The target was a bacterial beta-hydroxyacyl-[acyl-carrier-protein] dehydratase subunit: MNSGDTLTLELPKVTRSTLALYAGASGDHNPVHIDIDACTAVGIPDVFAHGMLSMAYLGRLLTNYVAQERIRSYNVRFSAITPVNSTPSCTGTVVKVENGLAHLDLTVTLPDGTVTLQGSAVVTAN

The starting design was an antibody Fv, numbered sequentially along each chain: VH: QVQLVQSGAEVKKPGASVKVSCKAFGYTFTDYVIHWVRQAPGQGLEWVGWIYPYSGRTNYAQKFQGRVTMTRDTSISTAYMELSRLRSDDTAVYYCARAYGPFPILSIWGQGTMVTVSS VL: DIQMTQSPSSVSASVGDRVTIACRASESIGHYLNWYQQRPGKAPQLLIYAADILQSGVPSRFSGSGSGTDFTLTINSLQPEDFATYYCQQDLLLPVTFGGGTKLEIK

A model of the two together, with the target as the first chain:
């Protein structure tokens, strides 16, 4: 990996079915991800993705480019909600390579430009 | 191009009602929440409420509960805010704004509609 | 309700100056804080969301910082078009609440 290299992953639409399947698989059954009536009761207009679902997609970005054992650290910060029926994309940029380690800036963005996750990773360069 | 275009200025007497329209362009109207925010002359911004065009559901600030009604017509991509029993302190510019999702990051704003309430 | 307090209420500055505007929430809002610019006679425009993320098309001289209850908008090297009123807004809880605004005037 070299400084300035980019990583990309385009994701499928996050459908209500996607959220239902993820709730079952993850065990995170919080109604705000599944049930629009529960959302409305607390003043939230619609369901939205689990934060961990978006983190998993960003993790997949990394493993598409590097073997899992090369990943030394992986951190994220949630910056905006991923609405149902959105189509996110993941991007990584190698910002430096030092001492055999590549340092990456990571983002998840929506088509309208909203950043939903910001993160960083450190991977071995080979 | 994504934009929100609002109806023209209104002059009303106390006790009347006003209905402001907000037509959406350049995006799927039912995918985004519409917020209404007002600004009295020389004053700050005050949230009125939201409507979600997908479901037609609404949420109103307590101050306006019982006096405001928000509706939409999905066939013409238009949201509406109606404020009844107008009084002079309802004089303000009324904005519609599109949120990025269920929480109000208000990324796209209409041009505003001046509503003047005077006897 | 979460009350948002801005300071100062106004500031006079010259082109090229660095300006800092403060916003305080009455309770912790994490990073759920947005900044808007309103030029005279115009609708507000989103500058920053999630405390420190620049909206697309916003010049890099704008920056945001803070978390919890205390937040800052900084404008490095003011330009003539930056003379406007600035509002913070929390997006964690309903009702949506705004700060009282900070008017930035040319000296």
């Amino acid at each position: 990996m070299n400084s300035g290299d980019t990583l990309t992953l385009e994701l499928p639409k996050v459908t209500r079915s996607t959220l239902a399947l993820y709730a079952g698989a993850s065990g995170d059954h919080n109604p705000v991800h599944i049930d629009i009536d529960a959302c409305t009761a607390v003043g939230i207009p619609d369901v939205f993705a689990h934060g961990m679902l978006s983190m998993a997609y960003l993790g997949r970005l990394l493993t598409n480019y590097v073997a899992q054992e090369r990943i030394r650290s992986y951190n994220v910060r949630f910056s905006a909600i991923t609405p149902v029926n959105s189509t996110p994309s993941c991007t990584g940029t190698v910002v430096k390579v030092e001492n055999g380690l590549a340092h990456l800036d990571l983002t998840v963005t929506l088509p309208d430009g909203t950043v939903t996750l910001q993160g960083s990773a450190v991977v071995t360069a080979n | 191009q994504v934009q929100l275009v609002q109806s023209g200025a209104e002059v009303k007497k106390p006790g009347a009602s006003v209905k402001v329209s907000c037509k959406a362009f350049g995006y799927t109207f039912t995918d985004y929440v519409i917020h209404w925010v007002r600004q009295a002359p020389g004053q700050g911004l005050e949230w009125v409420g939201w409507i979600y065009p997908y479901s037609g559901r609404t949420n109103y600030a307590q101050k306006f509960q019982g006096r405001v009604t928000m509706t939409r017509d999905t066939s013409i991509s238009t949201a509406y805010m109606e404020l009844s029993r107008l009084r002079s302190d309802d004089t303000a510019v009324y904005y519609c704004a599109r949120a990025y999702g269920p929480f109000p990051i208000l990324s796209i704003w209409g041009q505003g509609t001046m509503v003047t309430v005077s006897s | 309700d979460i009350q948002m307090t801005q300071s100062p209420s106004s500031v006079s500055a010259s082109v090229g100056d660095r300006v800092t505007i403060a916003c305080r929430a009455s309770e912790s809002i994490g990073h759920y804080l947005n900044w808007y610019q309103q030029r005279p006679g115009k609708a507000p425009q989103l500058l920053i969301y999630a405390a420190d993320i620049l909206q697309s098309g916003v010049p890099s001289r704008f920056s945001g910082s803070g978390s919890g209850t205390d937040f800052t908008l900084t404008i490095n090297s003011l330009q003539p078009e930056d003379f406007a009123t600035y509002y913070c807004q929390q997006d964690l809880l309903l009702p949506v609440t705004f700060g009282g605004g900070t008017k930035l005037e040319i000296k």

All structures and mutation effects were inferred from computational predictions of the complex, not measured.

Round 1 tested light-chain Tyr49→Phe, at a framework tyrosine that lay against target Thr114 and Val115 and hydrogen-bonded to the Val115 backbone. Predicted binding was reduced, and the starting design remained the baseline. The variant could not be placed reliably on the target. Because phenylalanine lacks only the hydroxyl, loss of the hydrogen bond was the likely cause.

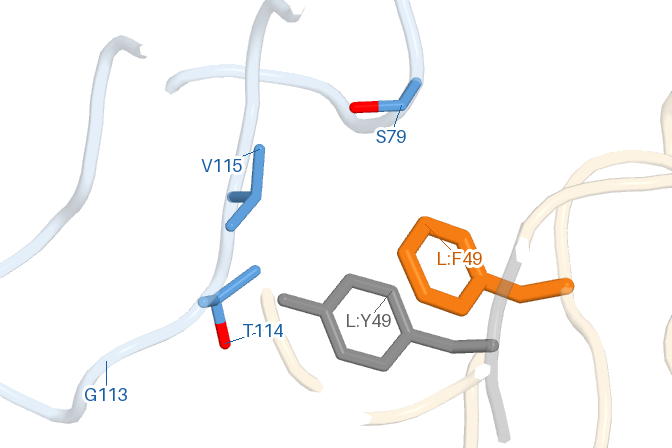
Light-chain Tyr49→Phe, with the old side chain in gray, the new one in orange, and target Ser79, Gly113, Thr114 and Val115 in blue. Only one of the repeated predictions is pictured each time, with dashes for its possible hydrogen bonds; the description keeps to bonds found in a majority of the models.

Round 2 introduced heavy-chain Pro102→Tyr in CDR-H3, where the proline touched target Phe48, Ile81 and Pro83. The mutation improved predicted binding and entered the baseline. Tyrosine kept those contacts, reached target Pro45 and Asp46, and hydrogen-bonded to the Val47 backbone. Filling the space between two target loops probably outweighed losses elsewhere, which included a hydrogen bond from heavy-chain Tyr52 to target Asp46.

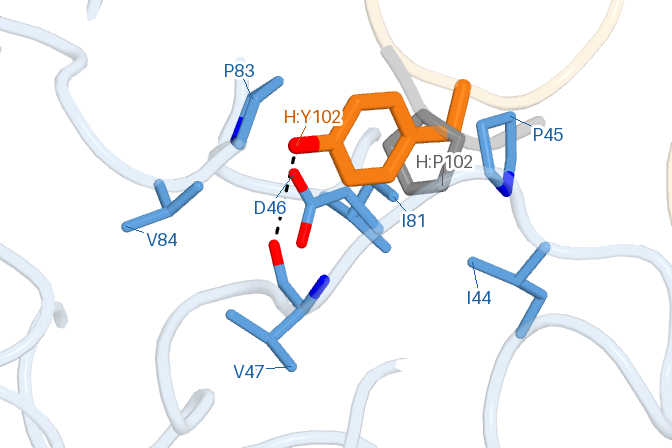
Heavy-chain Pro102→Tyr among target residues including Pro45, Asp46, Val47, Ile81 and Pro83.

In round 3, heavy-chain Phe103→Asp replaced a CDR-H3 ring that rested on target Ile44 and Ile81. Predicted binding was greatly reduced, and the mutation was set aside. No dependable complex emerged. In this baseline, exchanging a nonpolar ring for a charge beside two isoleucines may have cost packing without enough compensation.

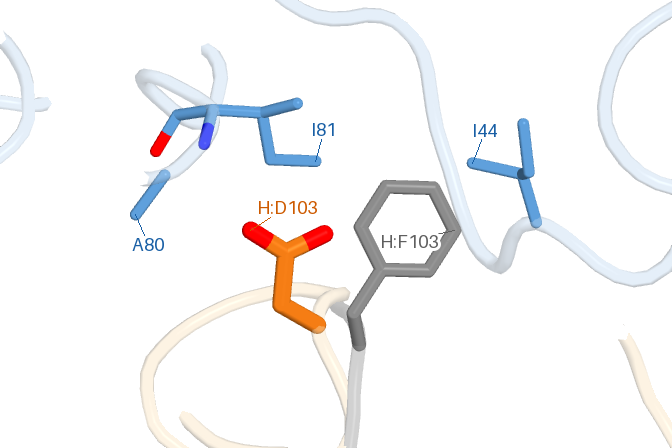
Heavy-chain Phe103→Asp, overlaid on the baseline pose, with target Ile44, Ala80 and Ile81.

Round 4 examined heavy-chain Trp50→Phe in CDR-H2, where tryptophan covered target Gly43 and Pro45. With predicted binding reduced, the baseline was retained. Phenylalanine touched only Pro45, and the salt bridge between heavy-chain Arg57 and target Asp37 disappeared. The smaller ring seemed unable to span this stretch of the target loop.

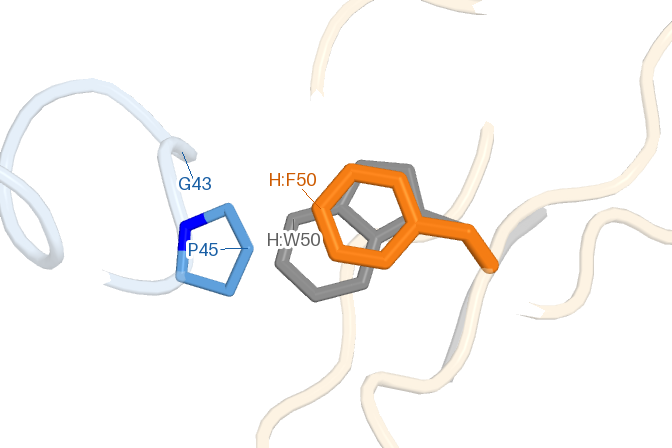
Heavy-chain Trp50→Phe beside target Gly43 and Pro45.

Round 5 combined heavy-chain Tyr52→Phe and Phe103→Ile. The CDR-H2 tyrosine had contacted target Pro45, and the phenylalanine target Ile44 and Ile81. Together the mutations sharply reduced predicted binding, and neither was kept. The binding geometry became uncertain. The missing hydroxyl, the loss of the CDR-H3 ring or both could have been responsible.

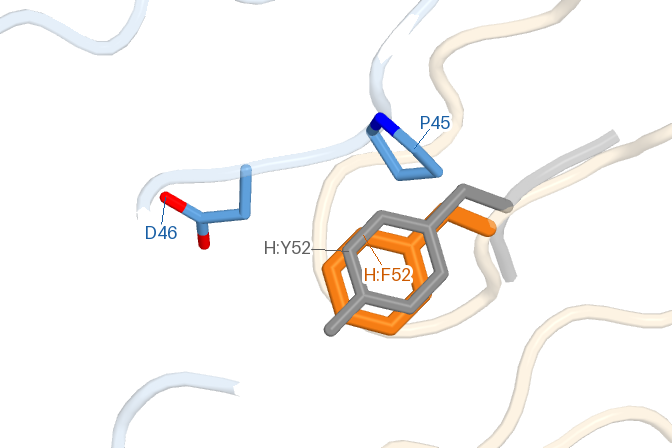
Heavy-chain Tyr52→Phe beside target Pro45 and Asp46.

In round 6, light-chain Asp52→His altered a CDR-L2 residue that formed a salt bridge with target Arg77. A large reduction in predicted binding followed, so aspartate stayed. The variant had no well-defined position on the target. Histidine is bulkier and lacks the negative charge, which plausibly made it a poor partner for the arginine.

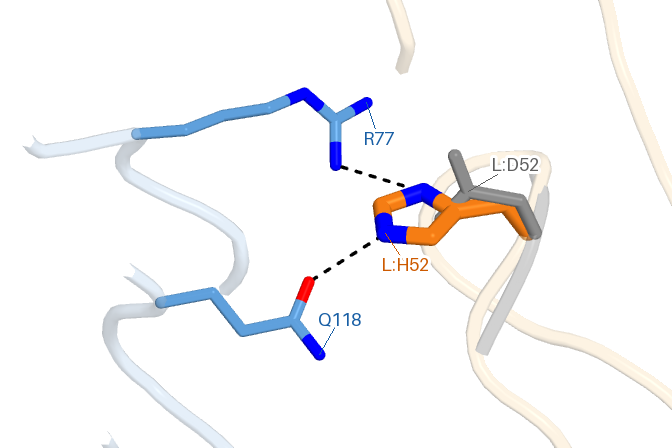
Light-chain Asp52→His with target Arg77 and Gln118.

Round 7 tested heavy-chain Tyr100→Lys, at a CDR-H3 position that leaned on target Asp112 and Thr114. Predicted binding was improved, and the variant became the baseline. Lysine retained only the Thr114 contact, so the contacts alone did not explain the gain. A positive charge near target Asp112 may have helped, although no salt bridge appeared.

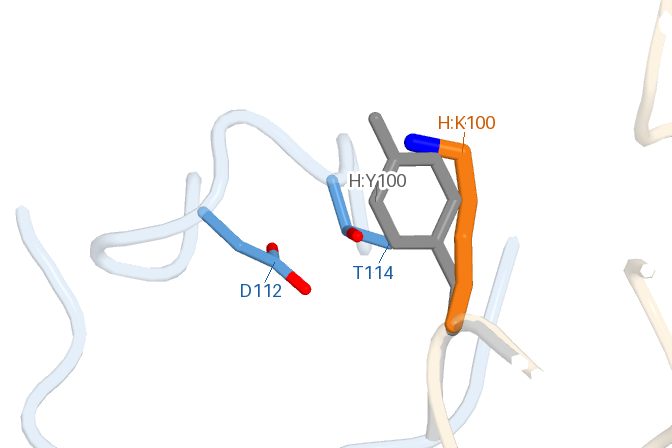
Heavy-chain Tyr100→Lys near target Asp112 and Thr114.

Round 8 made the mutation heavy-chain Tyr52→Asn, removing a ring that now lay against target Pro45 and Asp46. This reduced predicted binding and was not carried forward. Asparagine still touched Pro45 and gained a hydrogen bond to its backbone, but no longer reached Asp46. The new bond apparently did not make up for the broad surface of tyrosine.

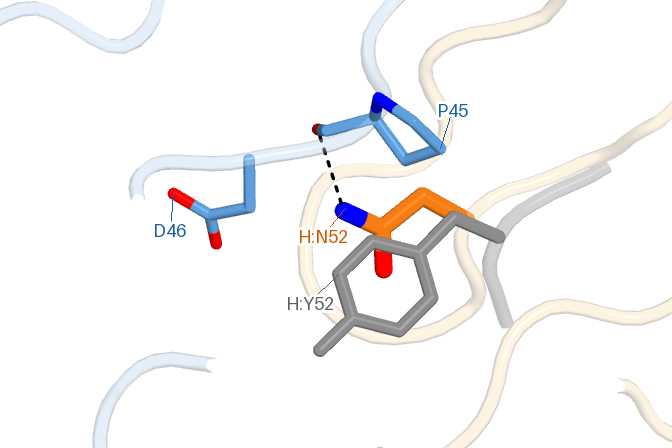
Heavy-chain Tyr52→Asn with target Pro45 and Asp46.

Round 9 paired heavy-chain Trp50→Tyr with heavy-chain Ile105→Ser. In this baseline the tryptophan contacted target Gly43, Ile44 and Pro45 and hydrogen-bonded to the Gly43 backbone, while the CDR-H3 isoleucine only grazed target Ala80. Predicted binding was essentially unchanged, and the baseline stood. Tyrosine preserved the tryptophan's interactions except with Ile44, and serine made no consistent contact. Hydrogen bonds from heavy-chain Tyr32 to target Asp112 and from light-chain Ala50 to target Arg77 were lost. A ring able to reach Gly43 may have sufficed at heavy-chain position 50, though neither mutation was tested alone.

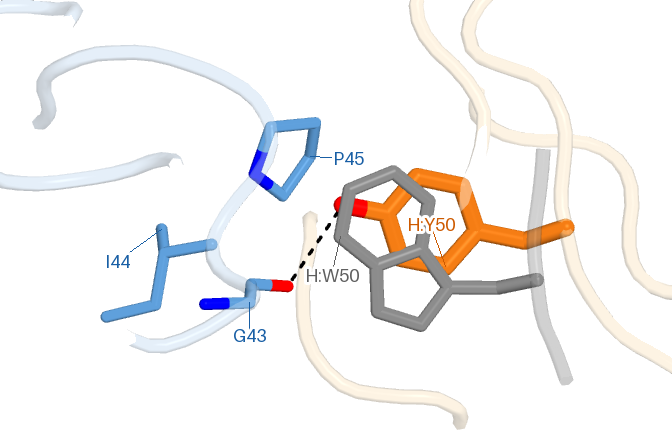
Heavy-chain Trp50→Tyr against target Gly43, Ile44 and Pro45.

Round 10 combined heavy-chain Phe103→Asp with light-chain His31→Gln. The phenylalanine rested on target Ile44 and Ile81, while the CDR-L1 histidine touched target Arg77 and Phe78 and hydrogen-bonded to the Phe78 backbone. The pair improved predicted binding, and both mutations joined the baseline. Aspartate contacted target Ala80 and Ile81 and hydrogen-bonded to the Ile81 backbone, and glutamine lay against target Arg77 and hydrogen-bonded to it. Heavy-chain Arg98 gained a salt bridge with target Asp112, while heavy-chain Tyr32, Trp50 and Tyr102 lost interactions with target Asp112, Ile44 and Val84, respectively. The contrast with round 3 suggested that the aspartate's effect depended on context, possibly on the glutamine or on the heavy-chain Lys100 acquired in between. The gain could not be assigned to either mutation alone.

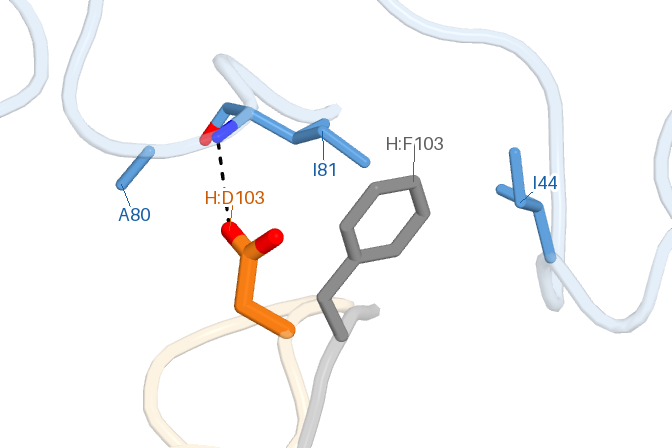
Heavy-chain Phe103→Asp beside target Ile44, Ala80 and Ile81.

In round 11, heavy-chain Tyr54→Glu changed a CDR-H2 residue in only marginal contact with target Arg16 and Asp46. Predicted binding was strongly reduced, and tyrosine was retained. The complex could not be modelled with confidence. Such slight contacts did not account for so large an effect, although repulsion from target Asp46 was a possible contributor.

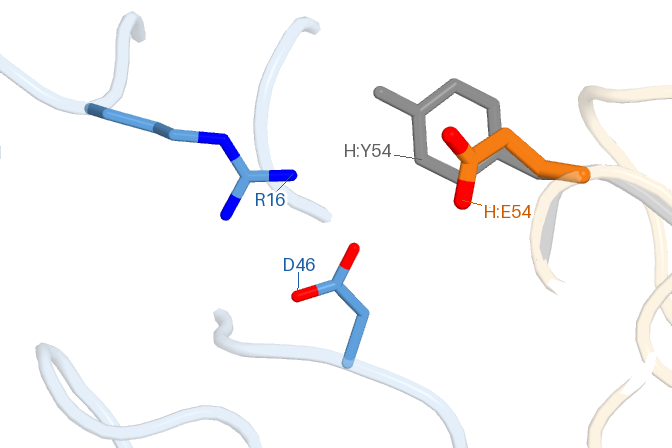
Heavy-chain Tyr54→Glu, overlaid on the baseline pose, with target Arg16 and Asp46.

Round 12 tested heavy-chain Tyr52→Glu, at the ring adjoining target Pro45 and Asp46. The mutation greatly reduced predicted binding and was dropped. No reliable arrangement of the chains was obtained. Like asparagine, glutamate gave up the aromatic surface, and its negative charge near Asp46 probably added a further penalty.

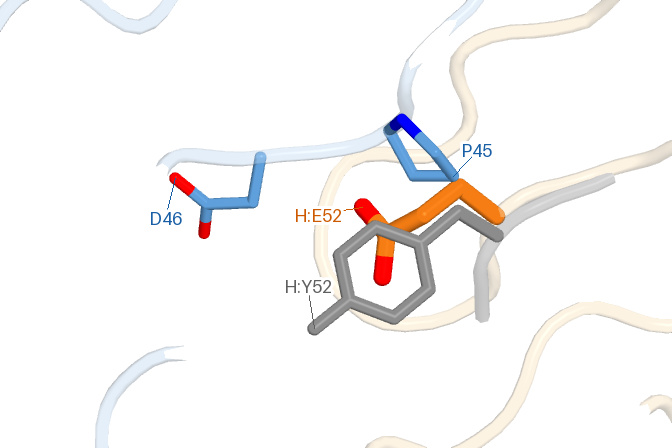
Heavy-chain Tyr52→Glu, overlaid on the baseline pose, with target Pro45 and Asp46.

Round 13 introduced light-chain Tyr32→Lys at a CDR-L1 position with no persistent target contact. Predicted binding was improved, giving a new baseline. Lysine made no stable contact either, but the heavy-chain interface shifted. There, Tyr32 regained its hydrogen bond to target Asp112, Trp50 again touched target Ile44, and Arg57 reached target Ile36, while Tyr52 lost contact with target Asp46. The benefit was presumably indirect, perhaps arising from loop positioning or overall charge.

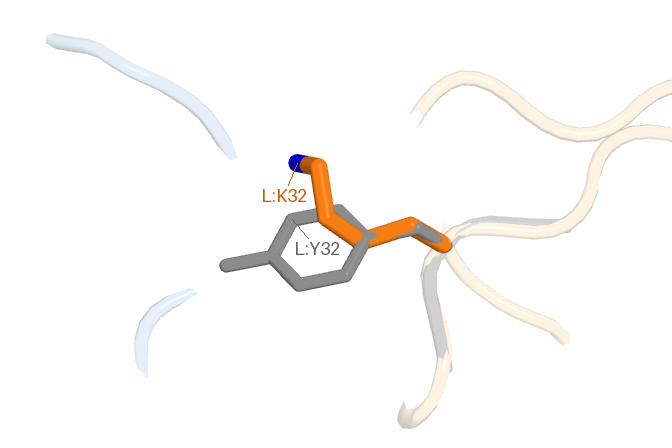
Light-chain Tyr32→Lys, with no target residue near enough to be drawn.

In round 14, heavy-chain Asp103→Leu replaced the residue that touched target Ala80 and Ile81 and hydrogen-bonded to the Ile81 backbone. Aspartate was kept because predicted binding was reduced. Leucine contacted only Ile81 and formed no hydrogen bond. In this baseline, a short polar group that engaged the backbone appeared to be worth more than added nonpolar bulk.

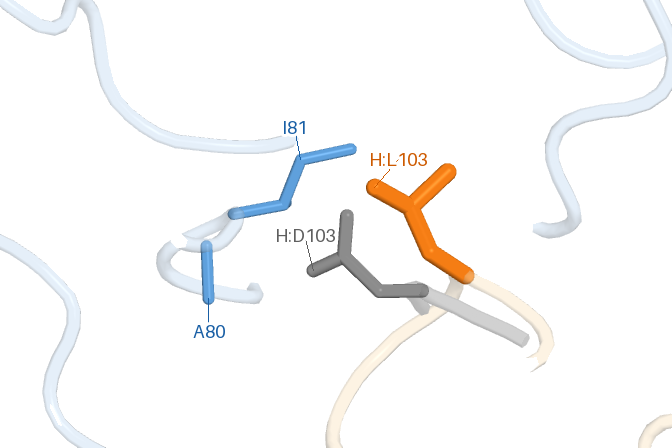
Heavy-chain Asp103→Leu beside target Ala80 and Ile81.

Round 15 combined heavy-chain Trp50→Ser with light-chain Tyr49→Leu. The tryptophan covered target Gly43, Ile44 and Pro45, and the tyrosine hydrogen-bonded to the backbone of target Val115. Predicted binding was greatly reduced, and both mutations were discarded. The variant's placement was too uncertain to assign contacts. Rounds 1 and 4 had shown both positions to be sensitive, so each mutation may have contributed.

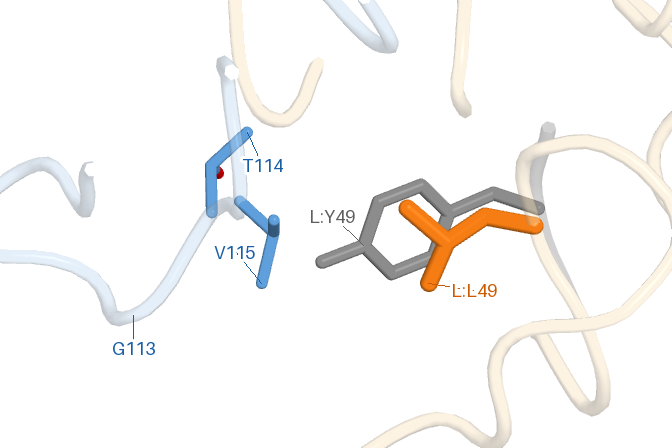
Light-chain Tyr49→Leu, overlaid on the baseline pose, with target Gly113, Thr114 and Val115.

Round 16 examined heavy-chain Arg57→His in CDR-H2. The arginine met a target helix, touching Ile36, forming a salt bridge with Asp37 and hydrogen-bonding to Thr40. The mutation left predicted binding about unchanged and was not adopted. Histidine merely rested against Thr40. The arginine's polar interactions therefore seemed to add little net benefit, perhaps because water competed for them.

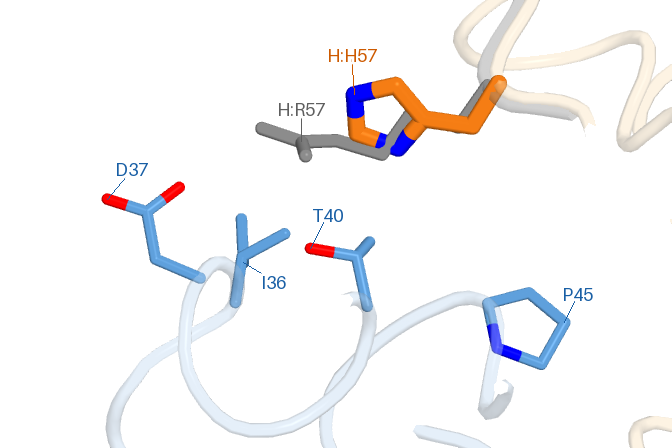
Heavy-chain Arg57→His with target Ile36, Asp37, Thr40 and Pro45.

Round 17 tested light-chain Asp52→Thr, at the salt bridge with target Arg77. Predicted binding was effectively unchanged, and the baseline kept its aspartate. Threonine formed a hydrogen bond to Arg77 instead. Set beside round 6, this suggested that a small polar partner was sufficient and that histidine had been penalized for more than its lack of negative charge.

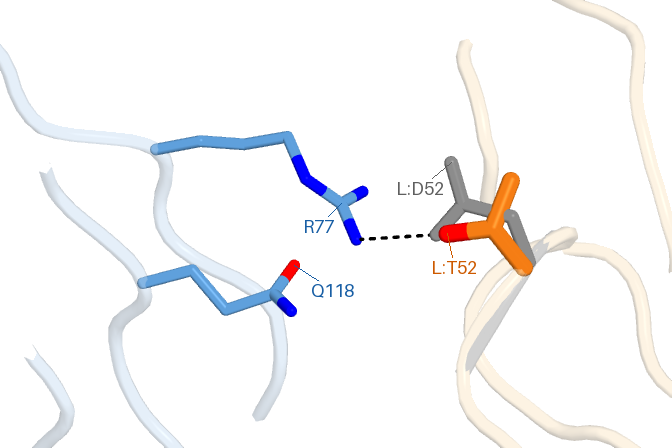
Light-chain Asp52→Thr with target Arg77 and Gln118.

The best design was the baseline established in round 13, which carried heavy-chain Tyr100→Lys, Pro102→Tyr and Phe103→Asp together with light-chain His31→Gln and Tyr32→Lys. Its predicted binding was greatly improved over that of the starting design, and its interface was modelled with confidence.

Its sequence was: VH: QVQLVQSGAEVKKPGASVKVSCKAFGYTFTDYVIHWVRQAPGQGLEWVGWIYPYSGRTNYAQKFQGRVTMTRDTSISTAYMELSRLRSDDTAVYYCARAKGYDPILSIWGQGTMVTVSS VL: DIQMTQSPSSVSASVGDRVTIACRASESIGQKLNWYQQRPGKAPQLLIYAADILQSGVPSRFSGSGSGTDFTLTINSLQPEDFATYYCQQDLLLPVTFGGGTKLEIK

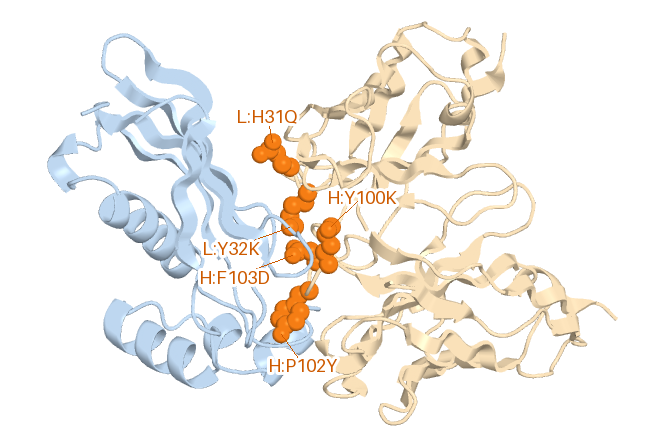
The whole final complex, with the target in pale blue, the binder in pale orange and the side chains that differ from the start as orange spheres.

Overall, the predictions favored aromatic side chains along the target loop from Gly43 to Phe48. Heavy-chain Tyr102 linked that loop to target Ile81 and Pro83, and heavy-chain Tyr52 covered target Pro45. Heavy-chain position 50 suited a ring that reached target Gly43, either tryptophan or, on the evidence of a paired mutation, tyrosine. Hydrogen bonds to the target backbone also recurred among the favored residues, joining heavy-chain Tyr102 to Val47, light-chain Tyr49 to Val115, and heavy-chain Asp103 to Ile81. That aspartate was favored only in designs that also held light-chain Gln31 and heavy-chain Lys100. Target Arg77 was best matched by a small polar residue, aspartate or threonine, at light-chain position 52, with light-chain Gln31 alongside. Lysine was preferred to tyrosine at heavy-chain position 100 and light-chain position 32 for less clear reasons, while heavy-chain position 57 accepted either arginine or histidine.

The predictions disfavored glutamate at heavy-chain positions 52 and 54, near target Asp46, and histidine at light-chain position 52. They also argued against removing the hydroxyl of light-chain Tyr49, shrinking heavy-chain Trp50 to phenylalanine or Tyr52 to asparagine, and trading the backbone hydrogen bond of heavy-chain Asp103 for a nonpolar leucine.